# Sequence changes in an antibody Fv against single-stranded DNA-binding protein

Target, single-stranded DNA-binding protein: MANVKDLLNKYSNGGVKFDYDNEKERDYIKLGELDMSKTYPIEALFINTKGKFGDQGVIISGDYIVNLPNHLTEMIEDMRKDEEMVDAINQRLFDFEIYEFESKKYNRKSHSINLVPSEKTKQEVEPESEKSR

Starting heavy and light chains, each numbered sequentially from its first residue: VH: QVHLVQSGAEVKKPGASVKVSCKASGYTYTYYLIHWVRQAPGQRLEWMGWININGDLARYSQKFQDRVTITRDTSASTAYMELSSLRSEDTAVYYCALHGGFFNWIPLGIWGQGTMVTVSS VL: DIVMTQSPDSLAVSLGERATINCKSSQNLYLSFFRKNGLAWYQQKPGQPPKLLFYWASTRASGVPDRFSGSGSGTDFTLTISSLQAEDVAVYYCHQYSSSLHTFGGGTKVEIK

Here is the predicted structure of the unmutated complex.
Amino acid sequence: MANVKDLLNKYSNGGVKFDYDNEKERDYIKLGELDMSKTYPIEALFINTKGKFGDQGVIISGDYIVNLPNHLTEMIEDMRKDEEMVDAINQRLFDFEIYEFESKKYNRKSHSINLVPSEKTKQEVEPESEKSR
Amino acid sequence: QVHLVQSGAEVKKPGASVKVSCKASGYTYTYYLIHWVRQAPGQRLEWMGWININGDLARYSQKFQDRVTITRDTSASTAYMELSSLRSEDTAVYYCALHGGFFNWIPLGIWGQGTMVTVSS
Amino acid sequence: DIVMTQSPDSLAVSLGERATINCKSSQNLYLSFFRKNGLAWYQQKPGQPPKLLFYWASTRASGVPDRFSGSGSGTDFTLTISSLQAEDVAVYYCHQYSSSLHTFGGGTKVEIK
Repeated sequence: MANVKDLLNKYSNGGVKFDYDNEKERDYIKLGELDMSKTYPIEALFINTKGKFGDQGVIISGDYIVNLPNHLTEMIEDMRKDEEMVDAINQRLFDFEIYEFESKKYNRKSHSINLVPSEKTKQEVEPESEKSR
Repeated sequence: QVHLVQSGAEVKKPGASVKVSCKASGYTYTYYLIHWVRQAPGQRLEWMGWININGDLARYSQKFQDRVTITRDTSASTAYMELSSLRSEDTAVYYCALHGGFFNWIPLGIWGQGTMVTVSS
Repeated sequence: DIVMTQSPDSLAVSLGERATINCKSSQNLYLSFFRKNGLAWYQQKPGQPPKLLFYWASTRASGVPDRFSGSGSGTDFTLTISSLQAEDVAVYYCHQYSSSLHTFGGGTKVEIK
């Protein structure tokens, strides 16, 4: 268990402000350890600059501090730089879902995420004929 | 169905300011940005800026940032664009617009009817 | 700022013939977190506000006829009208929304030859 307030010397702040409880105690978890049949809220995004294998993306999600695989670090950096994305996250418009794929580079199963509408947003979204994921 | 209704046409002298309103009705979205886009007669569309749902974050085109202020009154579902130090070159139709669906990334699917602003001496 | 350049400025096409409109951005429009390009197309007829045709470069907006198609990625994008009809006479604009600071192309006027 840890709270984010005590970890800010490890996490890039970069002047980006997320609206979340940084004093809440949360469990560390790896992305691949989460239940793939569920979606999870996105409350904040960080880059852990003290990672053993370089910079590592981190998602703050409910009771969890979610450590991401290295291949997602650039995605998290890009999201943090996008002011519209940061505002949308603070409005709780996004959840994430997890999928597994065969990594040919490492000859093993690996995990990634898709951004999905939160339950709040799904109930209020204007109908469209097709949405790409 | 979301509709955007803008205030009426305005005639102004050089050096004055104009404030155009944009009232949204039929809201069902949890999140949206309101954008302002102008078009001088016979000219291209020019993006001016946007403001978020809470009215606490706005971003402006570099061309207009010195003279434009975008605000909103969330209790009245109304956004405002104020352009100061008007010049004859500011004669244009001013549109408000918002994204038409999930995320800001279904852009500008809903447009107001436009407000003609004429600047003449 | 991301500069959007459309070509041609104007285009005259016979009824039933193909119209092709190009849009080039000064920067890559790919958004990694959506795996899509932040590029939209609009149609504008005289005295009317613009109408959204495509977003994500190739995703058709509701009510847009099948003869319209959007394509491209990165910095190069194309709007195609496979068989021009009279109601397609308009000015067409591309628009990037990959940056929080949006920009429009200069427009392409499509006319009947």

The structures and binding outcomes described here were all computed by a structure prediction model; none was measured.

## CDR-L1 and the light-chain framework

The first mutant carried light S32→R. In the parent, here the starting design, this small CDR-L1 serine hydrogen-bonded to target D78. With the replacement, predicted binding deteriorated sharply versus the parent, which was kept. The model did not settle on a placement for the complex, so R32 had no reliable contacts to read. The longer, charged side chain may simply have been too large for a place that suited serine.

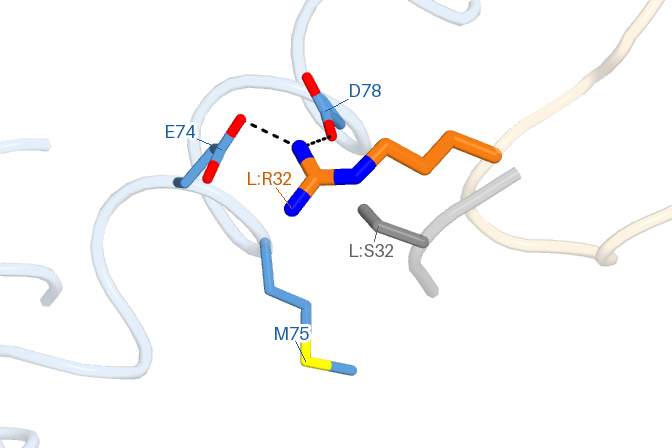
Light S32→R near target E74, M75 and D78, with the old side chain in gray, the new one in orange and the target's residues in blue. Each close-up shows one of several predicted models, with close polar atoms joined by dashes; some don't hold up in repeat predictions, and the text doesn't count them.

The next mutant carried light Y55→R, in the framework. Y55 made only slight contact with target E130. The replacement was predicted to be a heavy loss for binding, and the parent stood. No dependable pose emerged. An arginine facing an acidic residue might have been expected to help, so the contacts left this result unexplained.

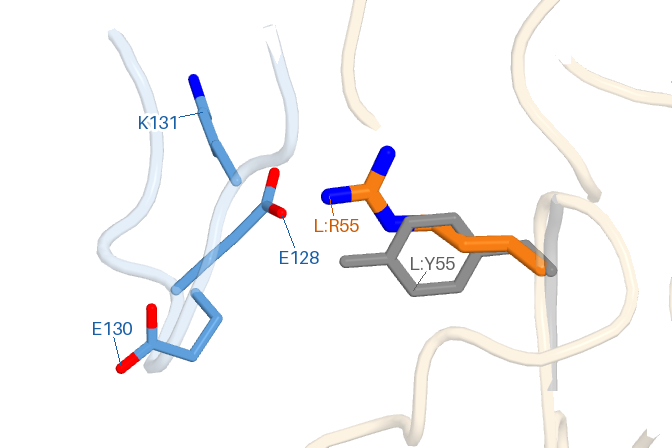
Light Y55→R laid onto the earlier design's pose, with target E128, E130 and K131.

## CDR-H3 with CDR-L3 and the framework

Two replacements came together in the following mutant: heavy F102→G in CDR-H3 and light S100→T in CDR-L3. F102 lay against target P117 and T121, while S100 grazed E83 and E84. With both in the binder, predicted affinity for the target fell steeply, and the parent was retained. The model offered no trustworthy placement. Glycine removed an entire aromatic side chain, which may have contributed, but the pair did not separate its effect from that of the threonine.

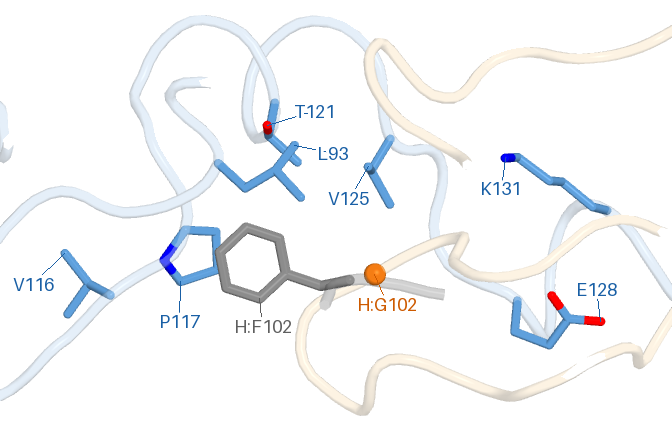
Heavy F102→G near target V116, P117, T121 and V125.

Another double mutant joined light Y55→N to light S100→N. The parent's tyrosine again had its slight contact with target E130, and the serine its light touch on E83 and E84. Mutant versus parent: much weaker, by prediction, so neither replacement was carried forward. The binding pose was again unresolved. Both old residues had been marginal in the interface, and the contacts did not show why exchanging them cost so much, or which exchange mattered more.

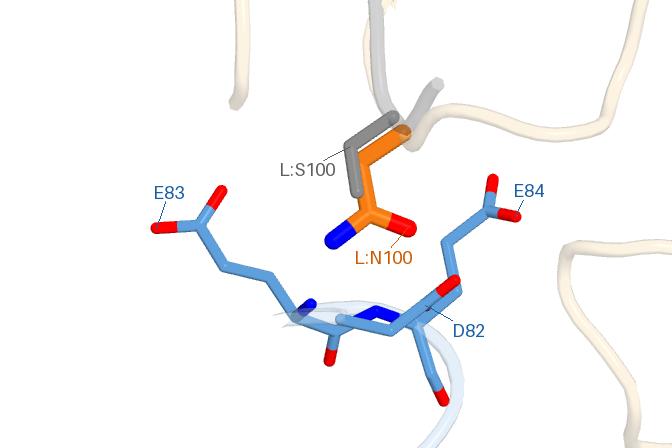
Light S100→N laid onto the earlier design's pose, with target D82, E83 and E84.

Heavy F102→Y and light S100→I were then combined. As before, F102 lay against target P117 and T121, and S100 brushed E83 and E84. The predicted affinity conferred by the pair trailed that of the parent by a wide margin, and the parent remained in place. No contacts could be assigned with confidence. Tyrosine kept the aromatic ring at 102, whereas isoleucine put a greasy side chain near two acids. That mismatch may have hurt, though the two replacements were not tested apart.

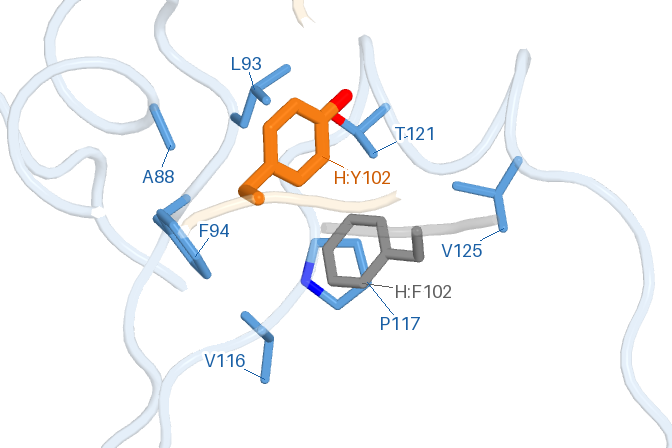
Heavy F102→Y laid onto the earlier design's pose, with target V116, P117, T121 and V125.

## CDR-L1, CDR-H3 and CDR-L2

Light F33→R returned to CDR-L1. F33 had the broadest packing of any binder residue, lying against target M75, D78, M79, D82, M85 and L115. With the replacement made, recognition of the target was predicted to deteriorate greatly, and the parent was kept. The model found no firm pose. The likely reason was that a charged arginine could not replace an aromatic side chain among three methionines and a leucine, despite the two aspartates nearby.

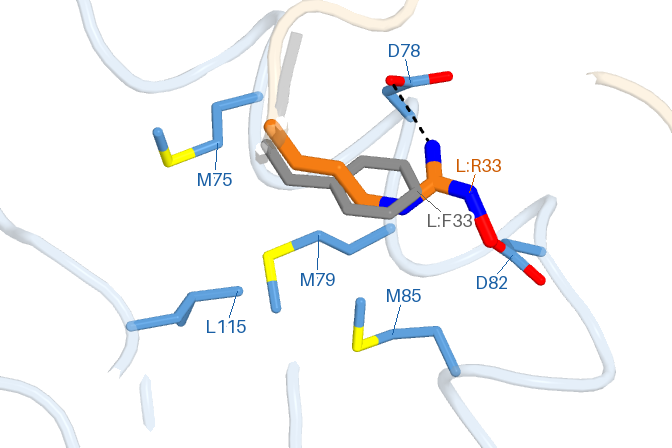
Light F33→R near target M75, D78, M79, D82, M85 and L115.

The next mutant carried heavy N104→R in CDR-H3, where N104 had no lasting contact with the target. Predicted binding improved over the parent, and the mutant became the new parent. R104 formed a salt bridge with target E130. Opposite charges probably explained the gain, since the old asparagine had contributed nothing visible there.

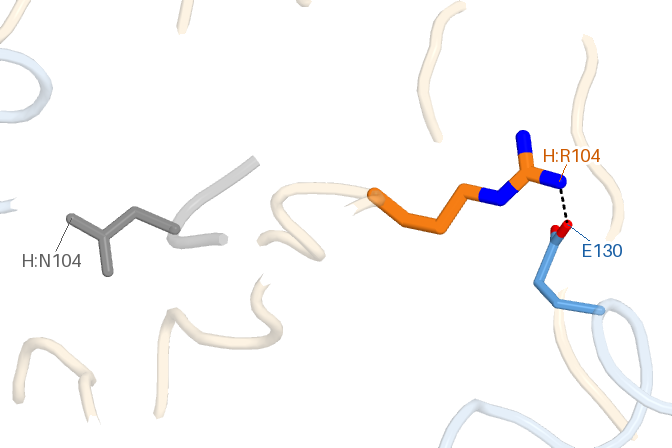
Heavy N104→R near target E130, with the old binder laid onto the new pose.

Light F34→Y altered the neighbor of F33 in CDR-L1. F34 lay against target M85 and F94. The replacement was predicted to be a loss for binding, a plain rather than drastic one, and the parent stood. Y34 still lay against M85, but its packing on F94 was gone. The added polar hydroxyl may have suited these hydrophobic surroundings less well than the bare ring.

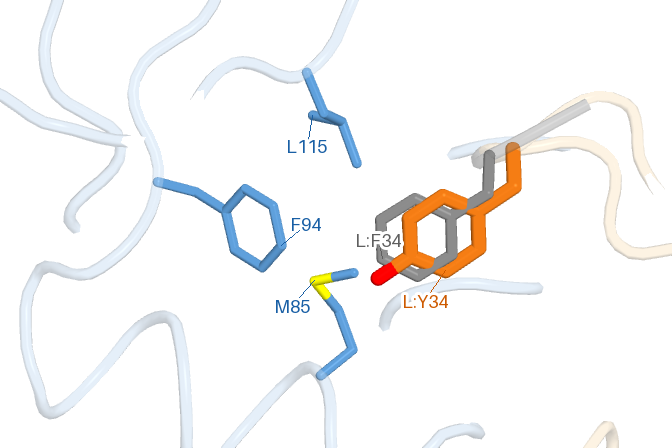
Light F34→Y near target M85, F94 and L115.

Light A61→I lay in CDR-L2, at a position with no steady target contact. With isoleucine in the binder, predicted affinity for the target held at about the parent's level, and the replacement was not carried forward. I61 gained no steady contact either. The extra hydrophobic bulk apparently had nothing to pack against.

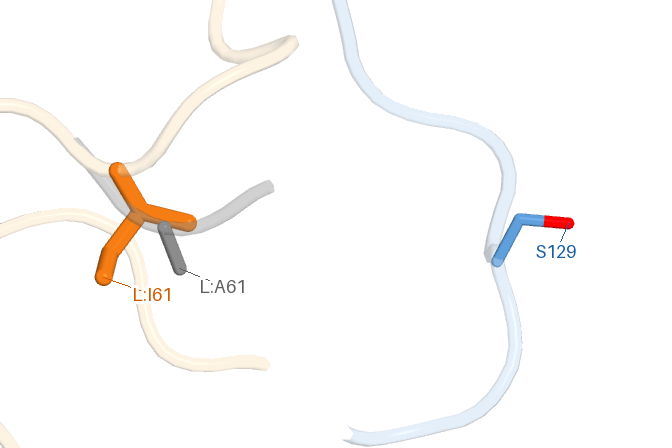
Light A61→I near target S129.

## CDR-H1, CDR-H3 and CDR-L3

Heavy L33→Y in CDR-H1 was paired with heavy F102→Y in CDR-H3. L33 lay against target E84, and F102 against P117. Mutant versus parent: stronger, by prediction, and both tyrosines were carried forward. Y33 hydrogen-bonded to D87 and to the backbone of A88, and also packed against D87, while Y102 kept the contact with P117. The pose shifted: heavy Y31 lost its hydrogen bond to D87 and its packing on Q91 but gained packing on K120 and E124, and heavy I53 reached Q91. Tyrosine's ability to both pack and hydrogen-bond plausibly helped at 33, although the pair left each share of the gain unknown.

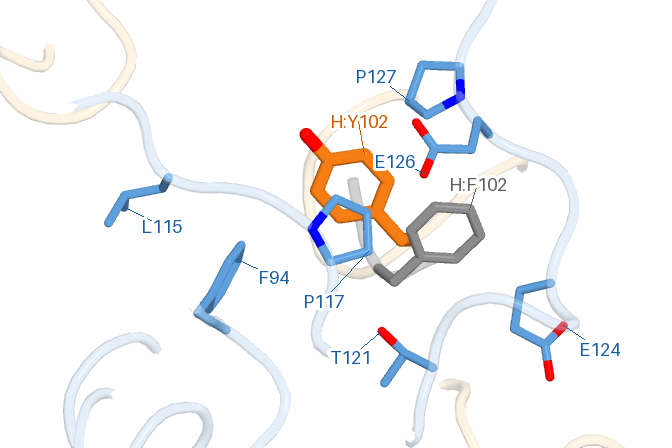
Heavy F102→Y near target L115, P117, T121 and E126.

Heavy Y102→W was then joined to light L101→P in CDR-L3. Y102 lay against target P117, whereas L101 had no steady contact. The predicted affinity conferred by the pair exceeded that of the parent, and the mutant became the new parent. W102 spread slight contacts over P117, T121, V125 and E126, and P101 touched nothing steadily. Elsewhere, heavy Y29 packed against E124, the backbone of heavy T30 hydrogen-bonded to E124, and heavy W50 hydrogen-bonded to E84. The larger aromatic surface may have helped, but the proline's part could not be separated.

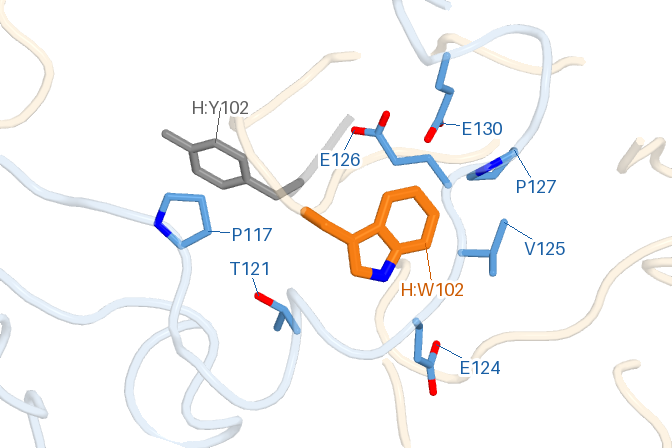
Heavy Y102→W near target P117, T121, V125 and E126.

## CDR-L1 and CDR-H1

Light F33→L placed a smaller hydrophobic residue in CDR-L1. The parent's F33 still lay against target M75, D78, M79, D82, M85 and L115. With leucine there, recognition of the target was predicted to deteriorate greatly, so the parent was retained. No reliable pose was obtained. Leucine is greasy but smaller and not aromatic, which suggested that hydrophobicity alone did not meet the need at this position.

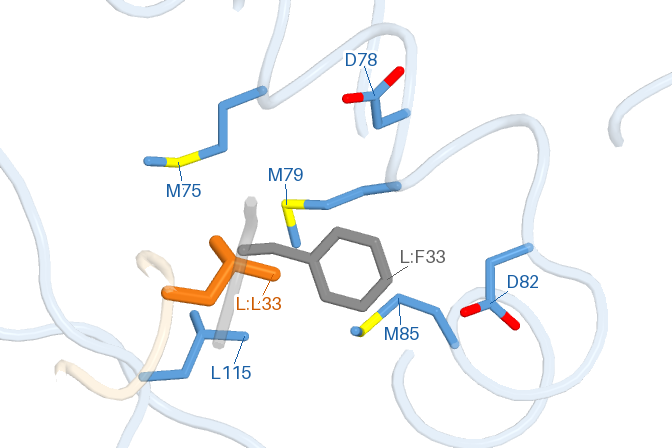
Light F33→L near target M75, D78, M79, D82, M85 and L115.

Heavy Y33→A reduced a CDR-H1 tyrosine to a methyl group. Y33 hydrogen-bonded to target D87 and to the backbone of A88, and lay against D87 and L93. Predicted binding deteriorated sharply versus the parent, which was kept. A33 held no steady contact, and the pose shifted. Heavy Y29 and T30 lost their contacts with E124, while heavy R59 packed against E83. Losing the tyrosine's ring and hydroxyl together probably accounted for much of the damage.

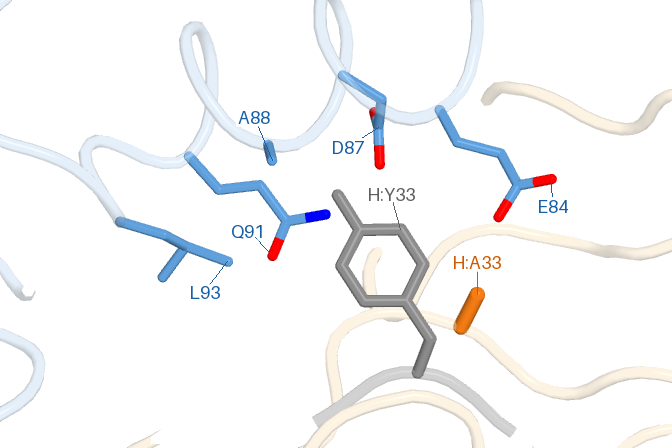
Heavy Y33→A near target E84, D87, A88, Q91 and L93.

Light S32→K revisited the CDR-L1 serine, which hydrogen-bonded to target D78. The replacement was predicted to be a heavy loss for binding, and the parent stood. K32 formed a salt bridge with E74 and packed against it, but the bond to D78 was gone, as were the packing of light F33 on D78 and of heavy Y31 on T121. The new charge pairing evidently did not make up for the changes around it.

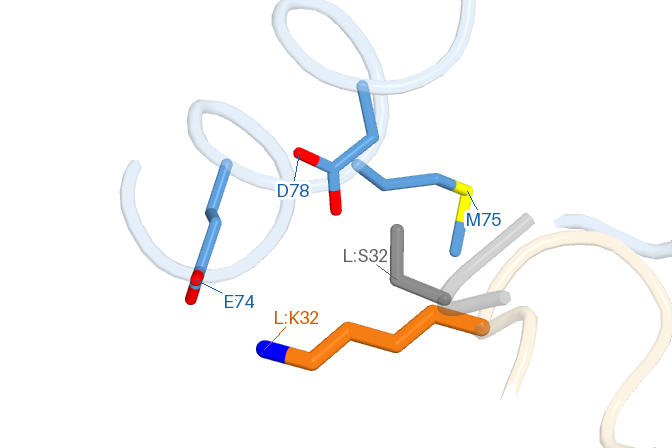
Light S32→K near target E74, M75 and D78.

The best design overall combined heavy L33→Y, F102→W and N104→R with light L101→P, and was predicted to bind far better than the starting design.

Best design, heavy and light chains: VH: QVHLVQSGAEVKKPGASVKVSCKASGYTYTYYYIHWVRQAPGQRLEWMGWININGDLARYSQKFQDRVTITRDTSASTAYMELSSLRSEDTAVYYCALHGGWFRWIPLGIWGQGTMVTVSS VL: DIVMTQSPDSLAVSLGERATINCKSSQNLYLSFFRKNGLAWYQQKPGQPPKLLFYWASTRASGVPDRFSGSGSGTDFTLTISSLQAEDVAVYYCHQYSSSPHTFGGGTKVEIK

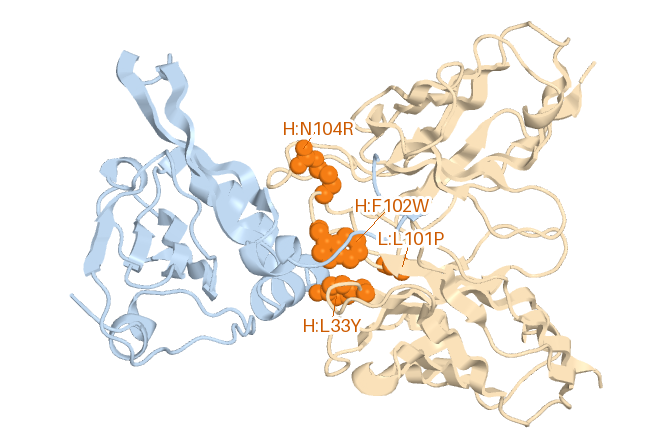
The whole final complex, with the target in pale blue, the binder in pale orange and the side chains that differ from the start as orange spheres.

## What this target wants from a binder

The predictions favored an aromatic, hydrophobic anchor in CDR-L1. Light F33 served the patch around M75, M79, M85 and L115, and neither arginine nor leucine replaced it. Light F34 was best left as phenylalanine. Beside them, light S32 was best kept small and polar, facing D78, since both basic replacements were predicted to be costly.

On the heavy chain, position 33 favored a tyrosine that could pack and hydrogen-bond around D87 and A88. Position 102 appeared to favor a large aromatic near P117, though every change there came with another. Arginine at 104 was supported by its own test, although its salt bridge with E130 was not among the confident contacts of the final model.

The target's many acids did not make every positive charge welcome: arginine was predicted to help at heavy 104 but to harm at light 32, 33 and 55. Changes at light S100 are also best avoided for now, as all three were predicted to be costly, though always alongside a second replacement.